Mutating a nanobody against a phage tail assembly protein

The starting design is a nanobody aimed at a phage tail assembly protein from Alcaligenes. All structures here are computed, as is every judgment of whether a mutation strengthens, weakens or preserves binding; nothing is measured.

Target sequence: MKDETIQKQTPVTTQPGQVELDTPIKRGADVITHVQLRKPKSGELRGLNLANLANLDVSSLIKLIPRISQPALVEQEVANLDPADLTALGVEVATFLAPKKLQQDFQ

Starting nanobody: QVQLQESGGGLVQPGGSLRLSCAASGSVPLGYIVGWYRQAPGKQREPVAISLSRSNLKYAEPVKGRFTISRDNAQNKVYLQMNSLKPEDTAVYYCWLYQLATGEESWGQGTQVTVSS

Folding the sequences together gives this model.
Amino acid sequence: MKDETIQKQTPVTTQPGQVELDTPIKRGADVITHVQLRKPKSGELRGLNLANLANLDVSSLIKLIPRISQPALVEQEVANLDPADLTALGVEVATFLAPKKLQQDFQ
Amino acid sequence: QVQLQESGGGLVQPGGSLRLSCAASGSVPLGYIVGWYRQAPGKQREPVAISLSRSNLKYAEPVKGRFTISRDNAQNKVYLQMNSLKPEDTAVYYCWLYQLATGEESWGQGTQVTVSS
């Protein structure tokens, strides 16, 4: 009856840059449960300090995440995230900035 | 300072499975990359698996499809599930942590995995 759907939802459905929110974001009748981040382009980092982003600086994350998230979040939504969810998103951001040589021996 | 402690190693027959655990303690940062490396006797330490984040996992070619890395960020634990083990997987397995903010690395003391009949 609904076996395939149940089995599909059991495995981790994450991909690079994706975060499943512990506390979903509500937008009226809609609920955001997953946020996909992409690697920022240099112009999207304008006005931000890369060292602060690598250090999970909250103010920097509030400014950057709206520029690179799908669905596109607004700053107020990022500012109101559960701290654990903001941390998970911040880690994805910092991972995009990590030295490439840490990854060159992996597939 | 971050301290890493591996456990779960042992002797296993070819085709068997083991699950390694790594507990991180001390001043564990909010943002870190974790992974597993291994070193066989007389060989250089080589990569096994890396978790850039909970959702971004990568593997060295010899272990793809057989090994799975995972992490529990709430407990600061990292796991390596090793299936379909082969004699060439025999090595000391080291947990490794890289602090994203500082670039500082930490290594565990290692846990021995021996795959033999």

Residues are numbered sequentially along each chain, without an antibody numbering scheme. In CDR2, the nanobody's S53 and S55 hydrogen-bond to target E92, L52 rests on target T95 and Q103, and N56 on target P16. Binder K58 hydrogen-bonds to target Q103 and joins P47 and I50 around target F106. In CDR3, W96 and Y98 cover target L102, and L100 meets target A94. CDR1 reaches target T87 through L30. Each mutant is built on, and compared with, the current lead, initially this design.

1. The K58Y/Y98L/L100H variant's predicted grip on the target is looser than before. The model cannot place it reliably, so its contacts are unknown. It alters the side chains facing target Q103, L102 and A94 all at once, and any of them could be responsible.

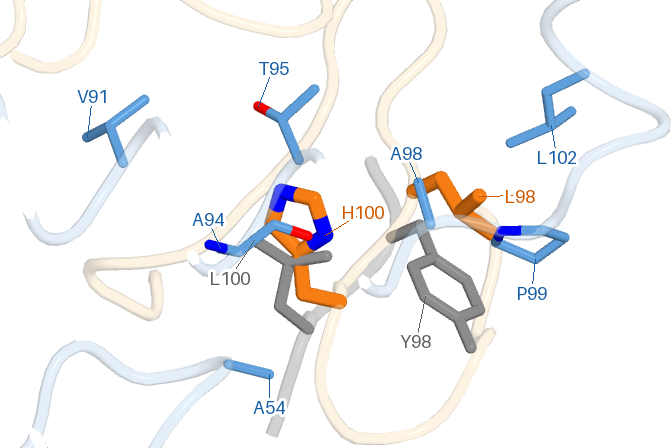
L100H and Y98L near target A94, T95 and L102, with old side chains in gray, new ones in orange and target residues in blue. Only one of the repeated predictions is pictured each time, with dashes for its possible hydrogen bonds; the text counts only contacts that most of the models share.

2. Predicted affinity for the S53T/K58R variant goes down, and no dependable complex emerges. Both mutations look conservative, but threonine may crowd the hydrogen bond to target E92, and arginine's broad tip may not fit where lysine met target Q103.

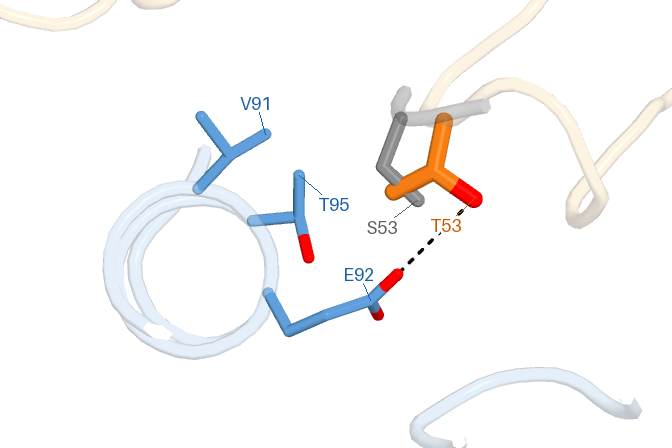
S53T beside target V91, E92 and T95.

3. The modelled effect of L57I and L100I on binding is positive. Position 57 in CDR2 makes no lasting contact as either residue. In CDR3, I100 keeps leucine's contact with target A94 and adds T95, suggesting that its branched shape suits this helix. Binder L30 also picks up target L56, and binder A101 meets target A54. Both mutations enter the current lead.

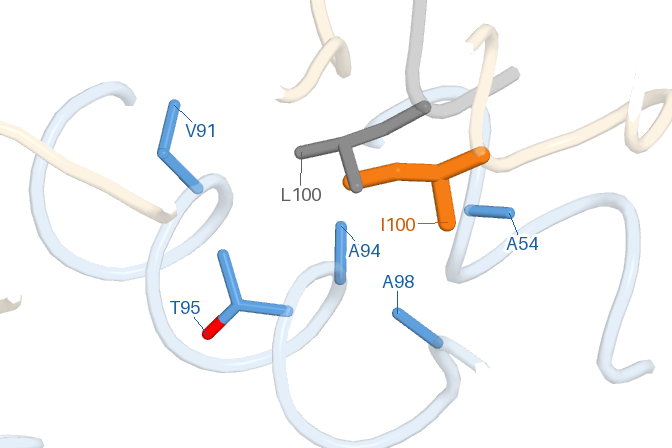
L100I among target V91, A94, T95 and A98.

4. When it comes to S53D and I100L, predicted binding gets worse. The binding mode is uncertain. Leucine sat against the target in the starting design, so aspartate is the likelier culprit: it would put a negative charge next to target E92, which may repel it.

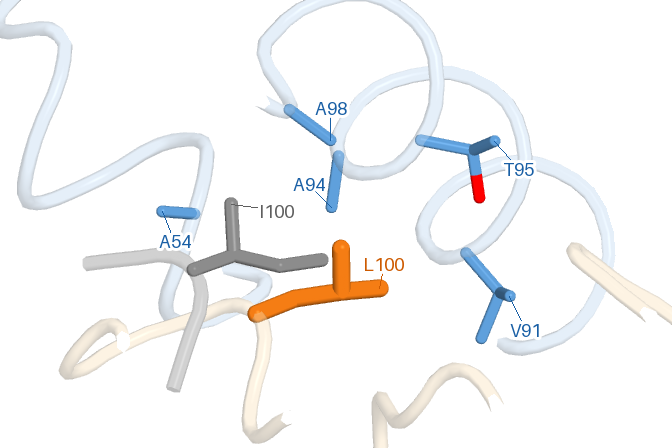
I100L near target V91, A94 and T95.

5. If S55G and N56G are introduced, the computed verdict is impairment, with no trustworthy placement. Glycine lacks the hydroxyl that bonded to target E92 and the side chain that rested on target P16. Consecutive glycines may also make CDR2 too flexible.

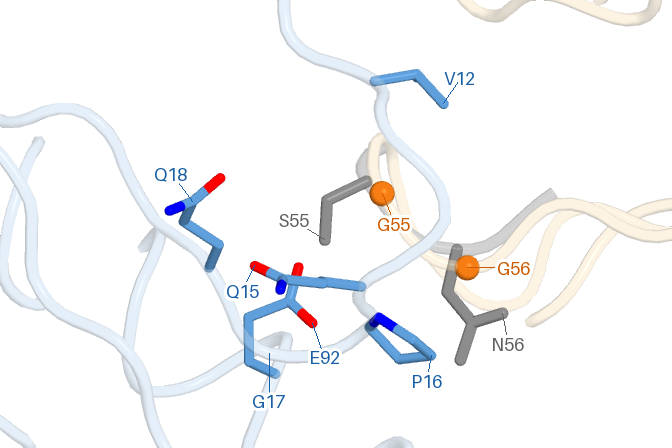
S55G and N56G near target P16, Q18 and E92.

6. The K58Y/A101H variant's grip is predicted to be looser. Rings replace both the lysine against target Q103 and the small alanine against target A54. Crowding at either site is plausible, but the modelled complex is too uncertain to tell.

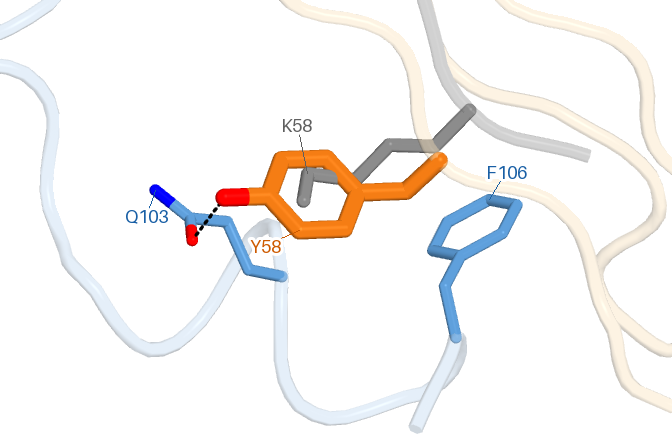
K58Y beside target Q103 and F106.

7. Predicted affinity for the I50F/S55T variant stays about the same. F50 lies on target F106, as isoleucine did, while T55 trades the hydrogen bond to target E92 for contact with target T14. Other contacts reshuffle, including a new salt bridge from binder K58 to target D105 and the loss of binder P47's contact there. Gains and losses seem to cancel, and the current lead is unchanged.

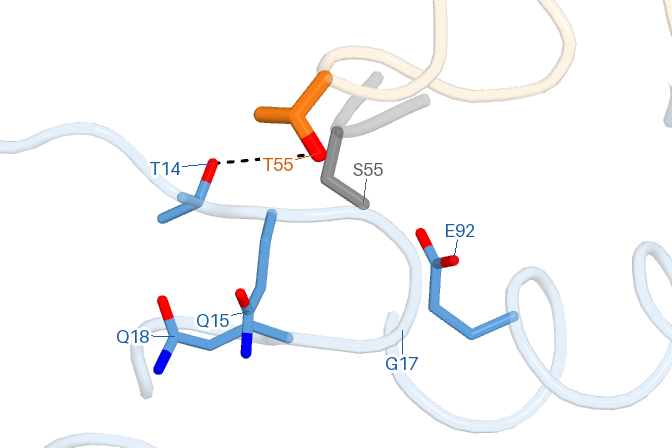
S55T among target T14, Q15, Q18 and E92.

8. The computed effect of I100N and A101T is negative, and the nanobody finds no convincing position. The old side chains lay against target A94, T95 and A54. Polar replacements probably pay to shed water while getting little back from this largely nonpolar patch.

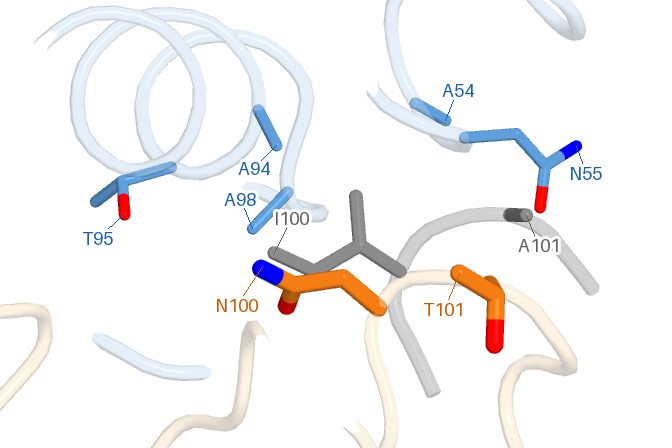
I100N and A101T near target A54, A94 and T95.

9. With I50D and Y59W, both in CDR2, predicted binding gets better. D50 still contacts target F106, and W59, like tyrosine, only grazes it. These contacts do not explain the gain, and aspartate is an unexpected partner for an aromatic ring. The benefit may be indirect: binder I33, K58 and I100 newly reach target L102, Q104 and A54 respectively, although binder P47 and A101 each give up a contact. The pair is carried forward.

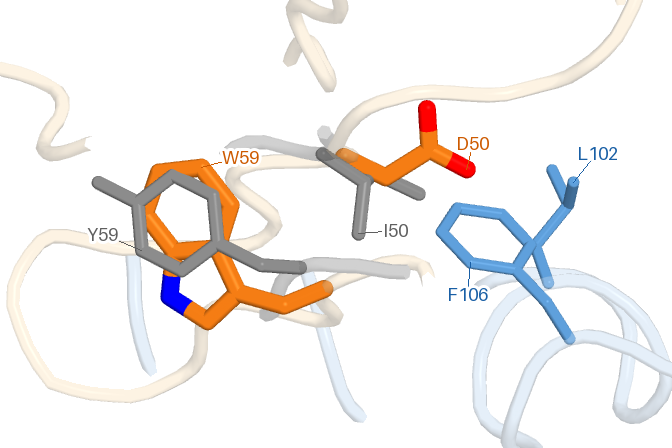
I50D and Y59W with target L102 and F106.

10. If L30R, K58R and I100S are introduced, the predicted verdict is severe impairment. No reliable arrangement is found. Binder L30 had covered target L56, I100 had spread over target A54, A94, L97 and A98, and K58 had bonded to the target backbone at L102 and Q104. Losing both hydrophobic side chains while disturbing those bonds is probably too much.

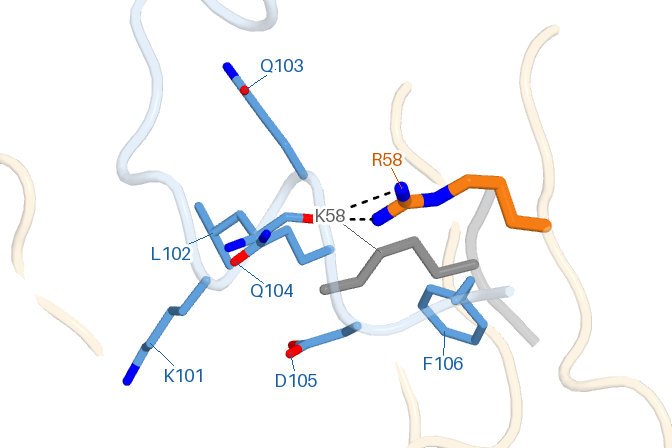
K58R beside target L102, Q103, Q104 and F106.

11. The G31A/K58H variant's modelled grip is tighter. In CDR1, A31 only brushes target A54, L56 and A94, as glycine did. H58 replaces lysine's backbone bonds with one to target Q103 and lies along the target from Q103 to F106. A compact ring that can hydrogen-bond seems to suit this stretch, though alanine may help by stiffening CDR1. Binder A101 also regains target A54 as I100 withdraws from it and from L97. Both mutations are kept.

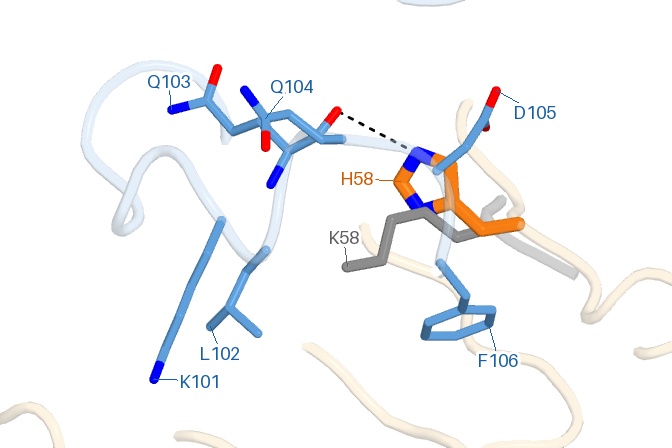
K58H alongside target Q103, Q104, D105 and F106.

12. Predicted affinity for the P29S/W59Y/A101P variant goes up. Position 29 in CDR1 has no persistent contact before or after, and the restored Y59 only skims the target. P101 keeps target A54 and adds N55, while binder S55 gains a backbone hydrogen bond to target T14. Proline may both fill space and steady CDR3, but its share cannot be isolated. This mutant becomes the current lead.

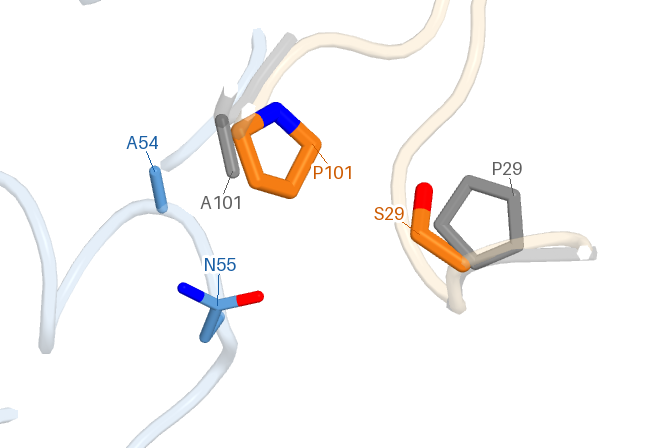
A101P and P29S, shown with target A54 and N55.

13. The predicted effect of L52T and S53Y is strongly negative, leaving no well-defined complex. Threonine is probably too short to span target T95 and Q103 as leucine did, and tyrosine may be too bulky for serine's place against target E92.

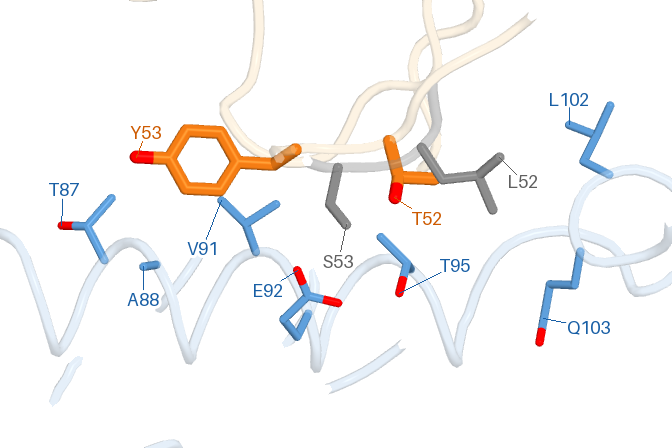
S53Y and L52T, overlaid on the earlier design's pose, near target E92, T95 and Q103.

14. As for R54N and S55N, computed binding stays roughly where it was. Binder R54 hardly touched target T14, and N54 makes no regular contact. N55 gives up serine's bonds to target T14 and E92 but finds the backbone of target Q18, which may compensate. Neither mutation is kept.

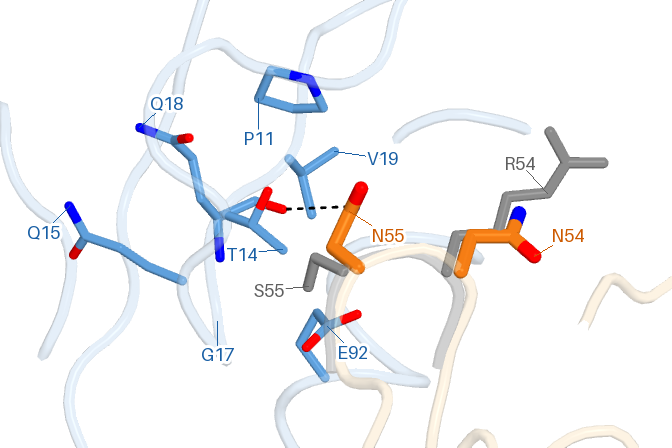
S55N and R54N near target T14, Q18 and E92.

15. If L30F and Y59P are introduced, the modelled verdict is impairment. F30 still meets target L56, and P59 still skims target F106. Binder L52 gains target L102, but binder S55 loses its backbone bond to target T14. These small shifts leave the cause unclear; proline may strain the backbone beside H58.

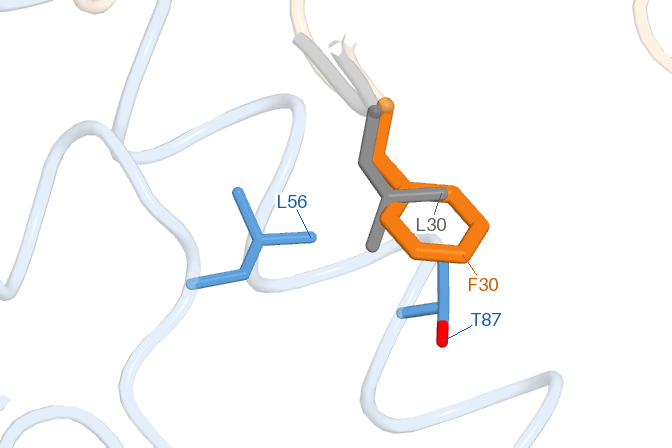
L30F near target L56 and T87.

16. The D50Q/N56Y variant's predicted grip is looser. Both new side chains keep the old contacts and add hydrogen bonds, Q50 to the backbone of target L102 and Y56 to target Q103. However, the nanobody shifts, separating binder I33 from target L102, L52 from target T95, and S55's backbone from target T14. The larger side chains seem to win local bonds at the expense of the overall fit.

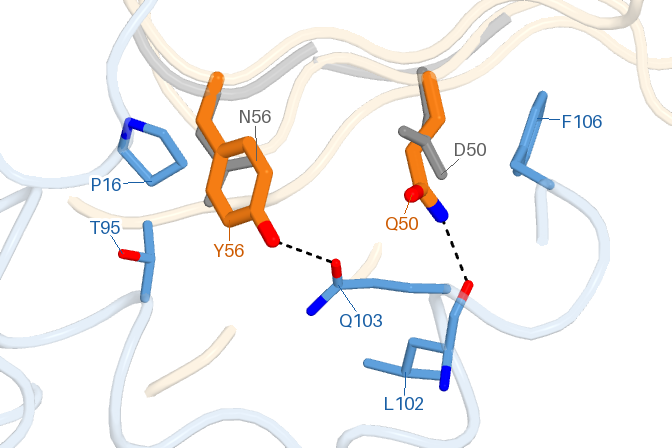
N56Y and D50Q near target P16, L102, Q103 and F106.

The best design overall is mutant 12, whose predicted binding is far better than at the start and whose interface is modelled with confidence. It carries P29S, G31A, I50D, L57I, K58H, L100I and A101P.

Final nanobody: QVQLQESGGGLVQPGGSLRLSCAASGSVSLAYIVGWYRQAPGKQREPVADSLSRSNIHYAEPVKGRFTISRDNAQNKVYLQMNSLKPEDTAVYYCWLYQIPTGEESWGQGTQVTVSS

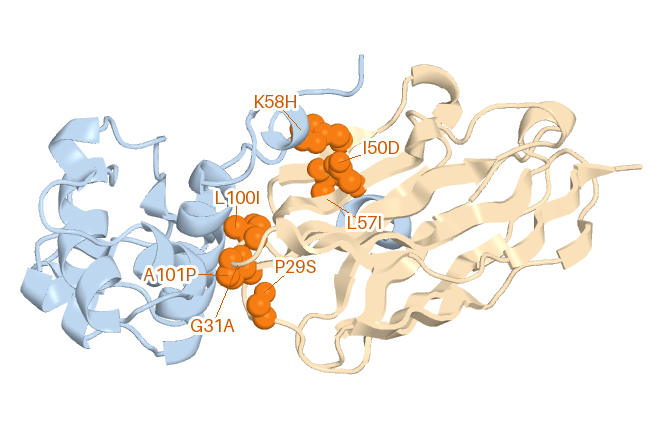
The final complex, with the target in pale blue, the nanobody in pale orange and side chains that differ from the start as orange spheres.

What does this target want? Mutations always came in groups, so preferences at single positions are inferences. The predictions favor nonpolar side chains over target A54, L56, A94 and T95: leucine at binder position 30, isoleucine at 100 and proline at 101. They favor a cover of binder I33, W96 and Y98 on target L102, with histidine at 58 along target Q103 to F106 and aspartate at 50 beside F106. In CDR2, they favor keeping L52 on target T95, N56 on target P16 and a small serine at 53 to bond with target E92, while position 55 accepts serine, threonine or asparagine.

The predictions argue against bulk or negative charge at binder position 53, tyrosine or arginine at 58, polar residues at 100, paired glycines at 55 and 56, and extra hydrogen bonds that push the nanobody out of position.